The target is a DUF982 domain-containing protein from the Rhizobium/Agrobacterium group.

Target sequence: MIIVLMIAEANHAIAPLKIEWGSFETLSTVEGLARCLIDQWPADCTTDAYVTALMVCAAVLTGGDEDTAEDARAAFVDAAHEVGLSVSPDDDFI

Starting nanobody, numbered sequentially along the chain: QVQLVESGGGLVQAGGSLRLSCAASGRTSSIFGMGWFRQAPGKERDIVAAIIKPRGTTYYADSVKGRFTISRDNAKNTVYLQMNSLKPEDTAVYYCNALLDLGGLDGPFMSWGQGTQVTVSS

Computed backbone of the complex, before any changes:
Amino acid sequence: MIIVLMIAEANHAIAPLKIEWGSFETLSTVEGLARCLIDQWPADCTTDAYVTALMVCAAVLTGGDEDTAEDARAAFVDAAHEVGLSVSPDDDFI
Amino acid sequence: QVQLVESGGGLVQAGGSLRLSCAASGRTSSIFGMGWFRQAPGKERDIVAAIIKPRGTTYYADSVKGRFTISRDNAKNTVYLQMNSLKPEDTAVYYCNALLDLGGLDGPFMSWGQGTQVTVSS
Repeated sequence: MIIVLMIAEANHAIAPLKIEWGSFETLSTVEGLARCLIDQWPADCTTDAYVTALMVCAAVLTGGDEDTAEDARAAFVDAAHEVGLSVSPDDDFI
Repeated sequence: QVQLVESGGGLVQAGGSLRLSCAASGRTSSIFGMGWFRQAPGKERDIVAAIIKPRGTTYYADSVKGRFTISRDNAKNTVYLQMNSLKPEDTAVYYCNALLDLGGLDGPFMSWGQGTQVTVSS
């Protein structure tokens, strides 16, 4: 078990995203993006873009330096838009 | 709470093939997906392939597409990585990974195996 991955780091923060399905929550970390992909994503919407988003999130959380939190956010947005799930920036969430 | 055991690594000549296996045990009902990462000396751990529980959707890194195939045997809670047309640049420690469905609970998203060495000689 890698305890370090359970301690939130500032470099896992993202510009906030409001989701318009499931919990209708605001996501502010890569951990939050990953949980949404796993727990709240419609099962019939797991496309190549979805898998890419999930894998980018995993790479960031594993501590590699090739992918950034912003990369995970962008991949998440692309995956959501591909299947018609509505997301928007949440500028009021600071 | 999920244990992963890799097997099947070894030494192989360029152009050859290997099949890696990863058997999961423990709270396997929490597994959302399984996959393989690899790490060469001095490099970061990179995604190789993954297979996701819903519909069995697969992912492959560009460097392995057409050469590697991931598959799963749900009855055995085991995933396989068939590696064909191996190249010296495929030399790395290969790690099995499981993505965990937490059902909204806090906790680790991933479980890792101990790794298995693959060495491809020219």

Every structure and outcome here is a computed prediction, and none has been tested by experiment.

Problem: The first trial changes the binder's Leu105 to Ser. This CDR3 leucine only grazes the target's Arg35. Would binding get stronger?

Solution: No, predicted binding stays about the same, and the starting design remains the reference, the best design so far. Serine makes no lasting contact and the pose shifts, with small gains and losses elsewhere. The leucine side chain probably contributes little.

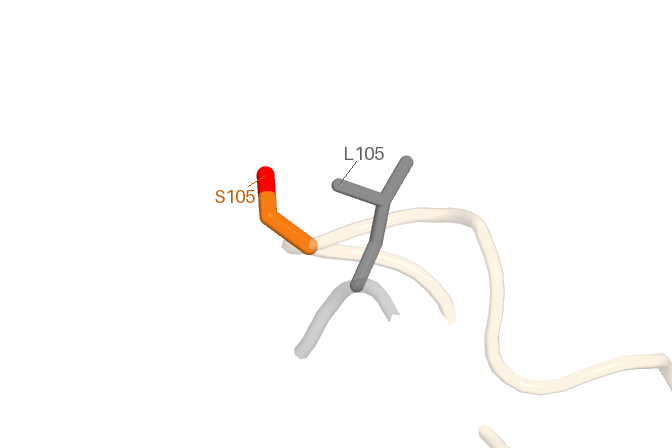
Leu105 to Ser, with the old binder laid onto the new pose and no target residue near enough to draw; close-ups show the old side chain gray, the new one orange and target residues blue. Only one of the repeated predictions is pictured each time, with dashes for its possible hydrogen bonds; a bond that most other predictions lack is treated as absent in the text.

Problem: Phe32, in the binder's CDR1, rests against the target's Ile38, Tyr50 and Leu54. Would a Phe32 to Tyr variant bind better or worse than the reference?

Solution: Neither; it is predicted to bind about the same and is not kept. Tyrosine still meets Ile38 and Leu54, but now hydrogen-bonds to Tyr50 where phenylalanine packed. One kind of contact seems to replace another of similar worth.

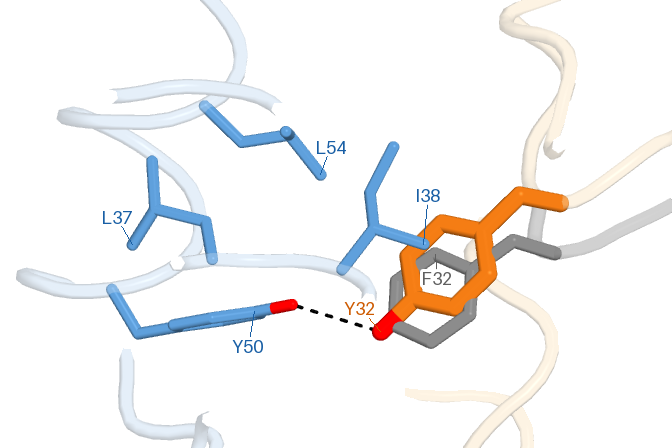
Phe32 to Tyr, with the target's Leu37, Ile38, Tyr50 and Leu54.

Problem: Gly107, in the binder's CDR3, lies just within reach of the target's Arg35. Is Gly107 to Trp better, worse or a tie?

Solution: A predicted tie, so glycine stays. The large ring lies against the target's Arg35 and Ile38, but the binder's Pro54, Tyr59 and Phe109 each lose a contact. The added surface may be paid for by a looser fit elsewhere.

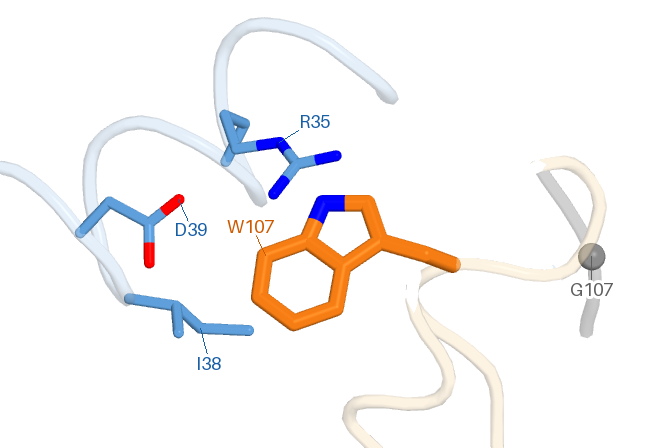
Gly107 to Trp, with the old binder laid onto the new pose and the target's Arg35, Ile38 and Asp39 drawn.

Problem: The binder's Phe109, also in CDR3, nestles among the target's helical residues Glu31, Ala34, Arg35 and Leu61. Would swapping Phe109 to Gly be an upgrade?

Solution: No, it is a predicted downgrade and is dropped. The variant cannot be placed on the target with confidence, so its contacts are unknown. Removing the ring probably empties a hydrophobic site, and glycine may also make the loop floppier.

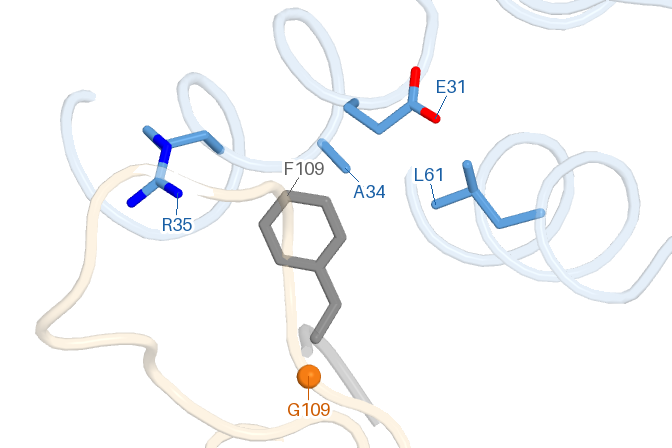
Phe109 to Gly, with the target's Glu31, Ala34, Arg35 and Leu61.

Problem: The binder's Phe32 still sits against the target's Ile38, Tyr50 and Leu54. Which direction does binding move with Phe32 to His?

Solution: Upward in the prediction, and this variant becomes the reference. Histidine keeps the Ile38 contact, gives up Leu54 and hydrogen-bonds to Tyr50. In the framework, the binder's Phe37 and Glu44 reach the target's Thr62 and Gly63, while its Ile47 leaves Met55. Tyrosine also bonded to Tyr50 without benefit, so the bond alone is not the explanation. The smaller ring may let the binder settle more comfortably.

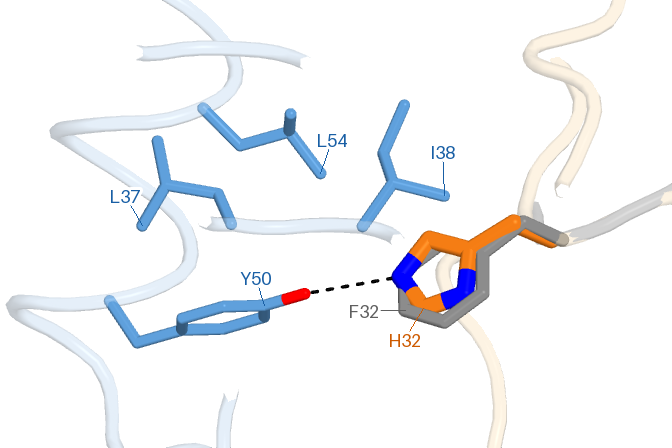
Phe32 to His, with the target's Leu37, Ile38, Tyr50 and Leu54.

Problem: Ala50, in the binder's CDR2, touches the target's Met55. Is there reason to worry that Ala50 to Val harms binding?

Solution: Yes, binding is predicted to worsen, and alanine stays. Valine still touches Met55, and the binder's Ile47 returns to it, but the framework contacts just gained with the target's Thr62 and Gly63 disappear. The branched side chain may take up enough room to nudge the binder aside.

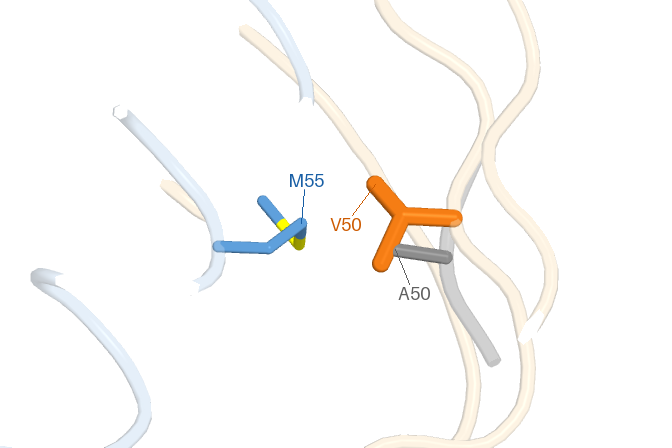
Ala50 to Val, with the target's Met55.

Problem: If the binder carried Ala50 to Leu, at that same contact with the target's Met55, would binding get stronger?

Solution: No, it is predicted to weaken, and the reference is unchanged. Despite its size, leucine only brushes the target's Val51, Leu54 and Met55. The binder's Phe37 again leaves Thr62, and its Gly107 loses a backbone hydrogen bond to Arg35. Both larger residues fare worse, which suggests a tight space suited to alanine.

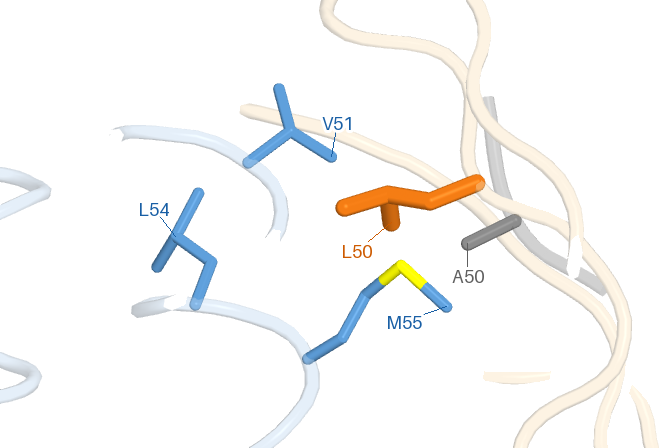
Ala50 to Leu, with the target's Val51, Leu54 and Met55.

Problem: In the current reference, the binder's Leu105 hydrogen-bonds through its backbone to the target's Arg35. Would Leu105 to Lys bind better or worse?

Solution: Neither; the prediction is about the same, and leucine stays. Lysine makes only a glancing contact with Arg35, and nothing else changes notably. With serine also neutral, side-chain identity seems to matter little here.

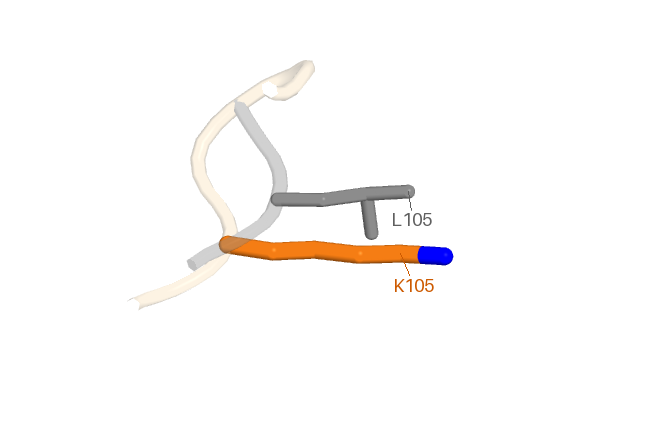
Leu105 to Lys, with no target residue near enough to draw.

Problem: Asp101, in the binder's CDR3, leans on the target's Ile38 and lies close to its Asp39, another negative charge. Is Asp101 to Ser better, worse or a tie?

Solution: Better, by prediction, and Ser101 joins His32 in the new reference. Serine hydrogen-bonds to Asp39, and the backbone of the binder's Gly103 now does too. Removing the charge probably ends a repulsion and lets the loop offer its hydrogen-bond donors to the target's carboxylate.

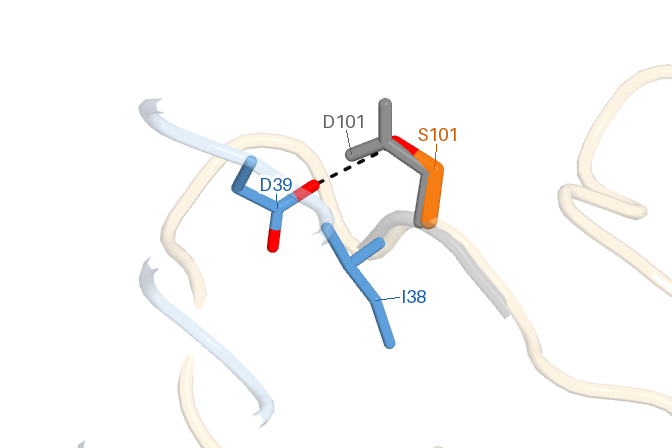
Asp101 to Ser, with the target's Ile38 and Asp39.

Problem: Next along the binder's loop, Leu102 makes a backbone hydrogen bond to the target's Asp39. Would Leu102 to Gly be an upgrade?

Solution: No, the prediction is more of a wash, and leucine stays. Glycine keeps the bond, which needs no side chain. The binder's Ser101 loses its own bond to Asp39, while the backbone of its Leu100 gains one to the target's Arg35. These and other small shifts seem to cancel.

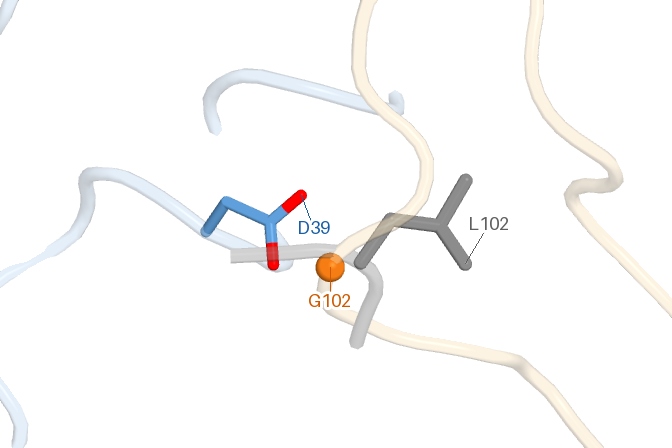
Leu102 to Gly, with the target's Asp39.

Problem: Tyr59, in the binder's CDR2, lies against the target's Thr52 and Met55. Which direction does binding move with Tyr59 to Arg?

Solution: Steeply downward in the prediction, so tyrosine stays. Arginine touches Val51 and Thr52 and even hydrogen-bonds to Thr52, but it lets go of Met55. The binder's Met110 also leaves the target's Thr62. A flexible, charged side chain is probably a poor substitute for a flat ring over this largely hydrophobic stretch of helix.

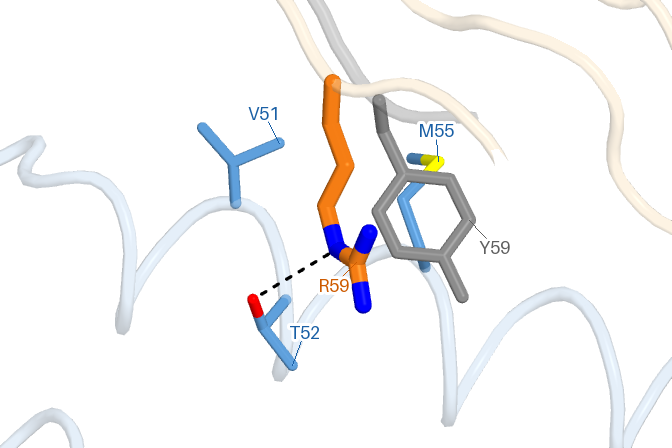
Tyr59 to Arg, with the target's Val51, Thr52 and Met55.

Problem: The binder's Arg55, in CDR2, makes only faint contact with Thr46 in a target loop. Is Arg55 to Tyr a cause for concern?

Solution: No, it seems to leave predicted binding alone, and the reference stands. Tyrosine skims the target's Ala43, Asp44 and Thr46, and the binder's Tyr59 picks up Val51. Neither side chain grips the loop in this pose, which may be why the exchange matters little.

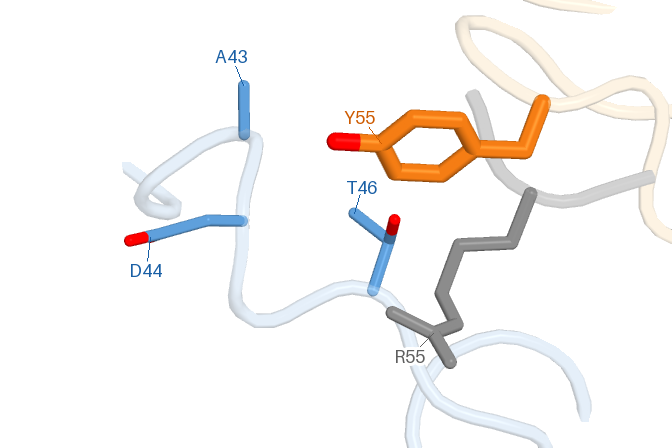
Arg55 to Tyr, with the target's Ala43, Asp44 and Thr46.

Problem: Leu99, near the start of the binder's CDR3, presses against the target's Leu54. With Leu99 to Val, would binding get stronger?

Solution: No, it is predicted to weaken sharply, and leucine stays. Valine touches the target's Ile38 instead, and the binder's Ile52 loses Leu54 as well. Valine is hydrophobic too, but it is shorter and branches closer to the backbone, so it probably lacks the reach to cover Leu54.

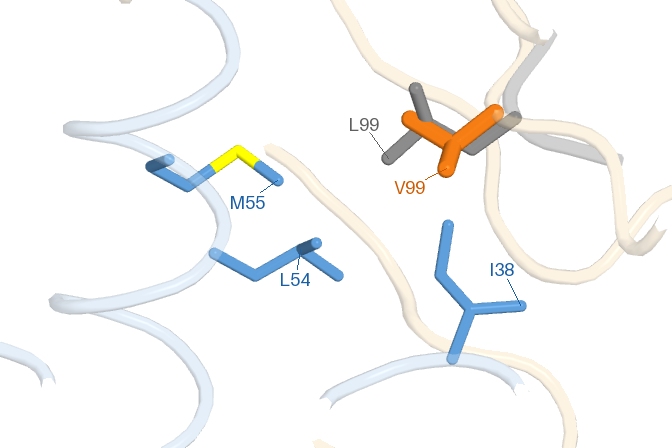
Leu99 to Val, with the target's Ile38, Leu54 and Met55.

Problem: Met110, in the binder's CDR3, lies along the target's Ala58, Leu61 and Thr62. Would Met110 to Trp bind better or worse than the reference?

Solution: Far worse, by prediction, and it is set aside. Tryptophan retains only Ala58, and the binder's neighboring Phe109 also loses Leu61. Methionine can bend to follow a helix surface, whereas the broad, rigid ring probably props this part of the loop away.

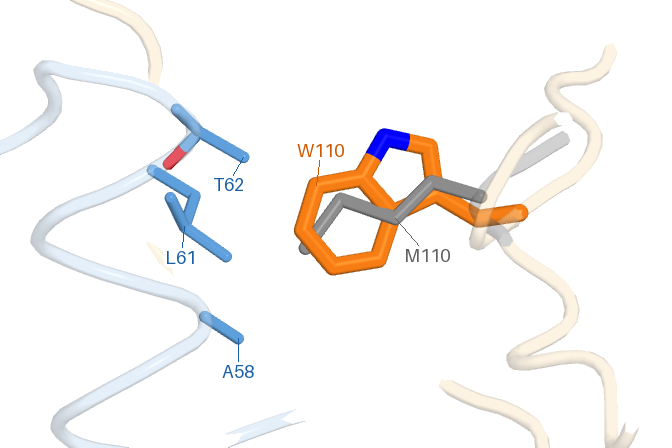
Met110 to Trp, with the target's Ala58, Leu61 and Thr62.

Problem: Thr57, in the binder's CDR2, sits against the target's Val51. Is Thr57 to Ala better, worse or a tie?

Solution: Better in the prediction, so Ala57 is carried forward with His32 and Ser101. Alanine hardly reaches Val51. Elsewhere, the binder's Ile52 meets the target's Tyr50, Arg45 meets Thr62, and Glu44 moves from Gly63 to Asp65, while the binder's Tyr59 and Met110 each lose a contact. This mixed exchange does not clearly explain the gain, though a smaller residue may give CDR2 room to settle.

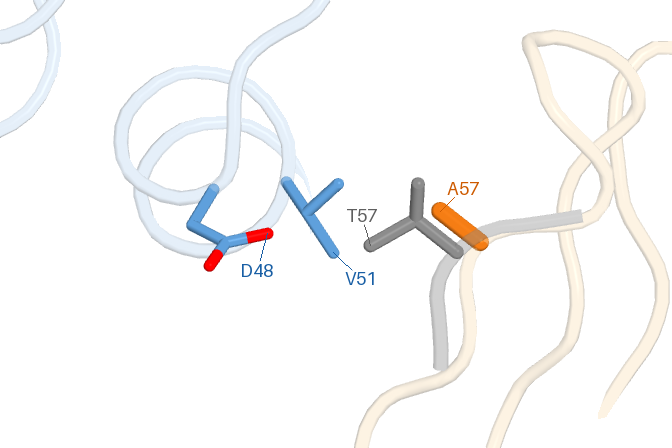
Thr57 to Ala, with the target's Asp48 and Val51.

Problem: The binder's Phe109 now touches the target's Glu31, Ala34, Arg35, Ile38 and Leu61. Would swapping Phe109 to Leu be an upgrade?

Solution: No, it is predicted to make little difference, and phenylalanine stays. Leucine keeps only Ala34 as a firm partner, so the contacts alone do not account for the tie. Given the loss with glycine, the position seems to need some hydrophobic bulk, though not necessarily a ring.

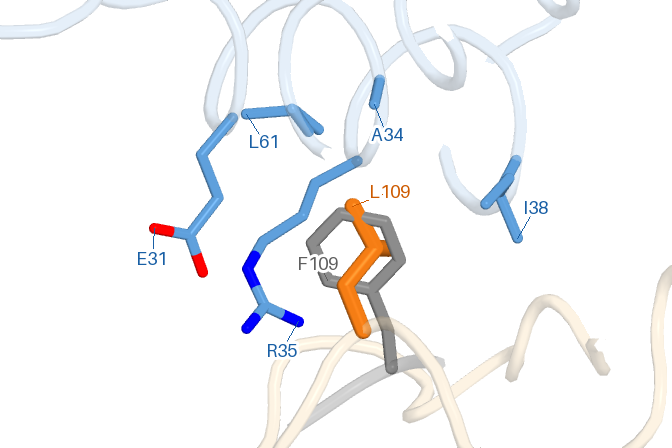
Phe109 to Leu, with the target's Glu31, Ala34, Arg35, Ile38 and Leu61.

Problem: Pro54, in the binder's CDR2, rests on the target's Thr46. Which direction does binding move with Pro54 to Asn?

Solution: Far downward in the prediction, and proline stays. Asparagine finds no stable partner. The binder's Ile52 leaves the target's Tyr50, and its Arg55 loses a hydrogen bond to the backbone of Thr46. Proline restricts the backbone, so it probably holds CDR2 in a shape that positions both neighbors.

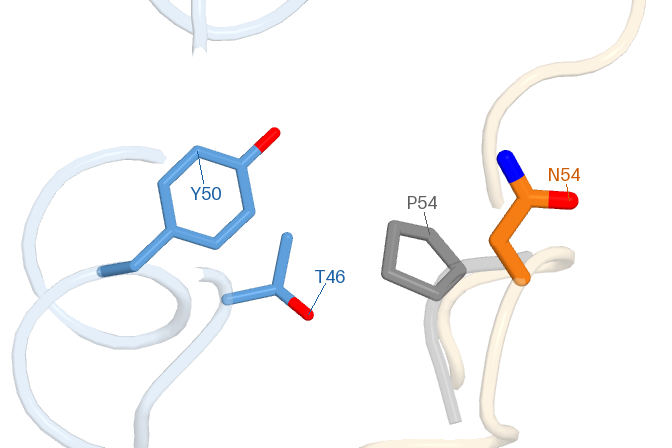
Pro54 to Asn, with the target's Thr46 and Tyr50.

The best design overall carries Phe32 to His, Asp101 to Ser and Thr57 to Ala. It is predicted to bind far better than the starting nanobody, with a confidently modelled interface.

Final sequence: QVQLVESGGGLVQAGGSLRLSCAASGRTSSIHGMGWFRQAPGKERDIVAAIIKPRGATYYADSVKGRFTISRDNAKNTVYLQMNSLKPEDTAVYYCNALLSLGGLDGPFMSWGQGTQVTVSS

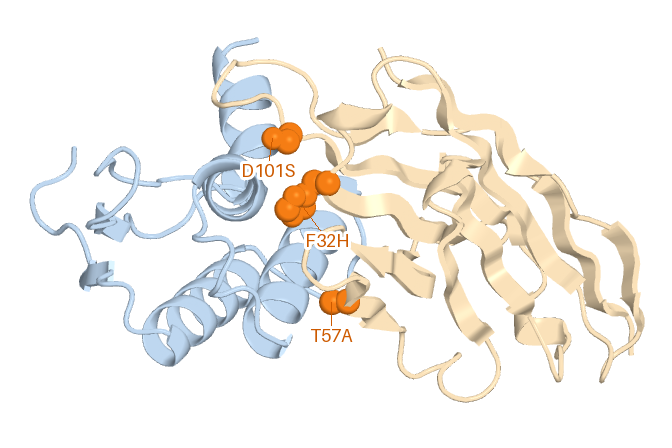
The whole final complex, with the target pale blue, the binder pale orange and the side chains that differ from the start shown as orange spheres.

On the target's hydrophobic helical surface, the predictions favor side chains of well-matched size. The binder's Leu99 reaches the target's Leu54, Tyr59 covers Val51 and Met55, and flexible Met110 follows Ala58 and Leu61. Binder position 109 needs hydrophobic bulk near the target's Ala34, from phenylalanine or leucine. Positions 50 and 57 do best with alanine among the residues tried, and Pro54 appears to hold CDR2 against the target's Thr46 loop.

At the polar contacts, they favor compact hydrogen-bonding partners: the binder's His32 at the target's Tyr50, and uncharged Ser101 at Asp39. The CDR3 backbone adds bonds to Asp39 and Arg35, and the side chains at binder positions 102 and 105 seem to matter little.

The predictions argue against a negative charge beside the target's Asp39, extra bulk at binder positions 50 or 110, shortening Leu99, stripping the side chain from 109, putting arginine at 59, or giving up the proline at 54. All the substitutions that improve predicted binding make a side chain smaller, but shrinking appears to help only where the old residue supplies no essential packing or loop shape.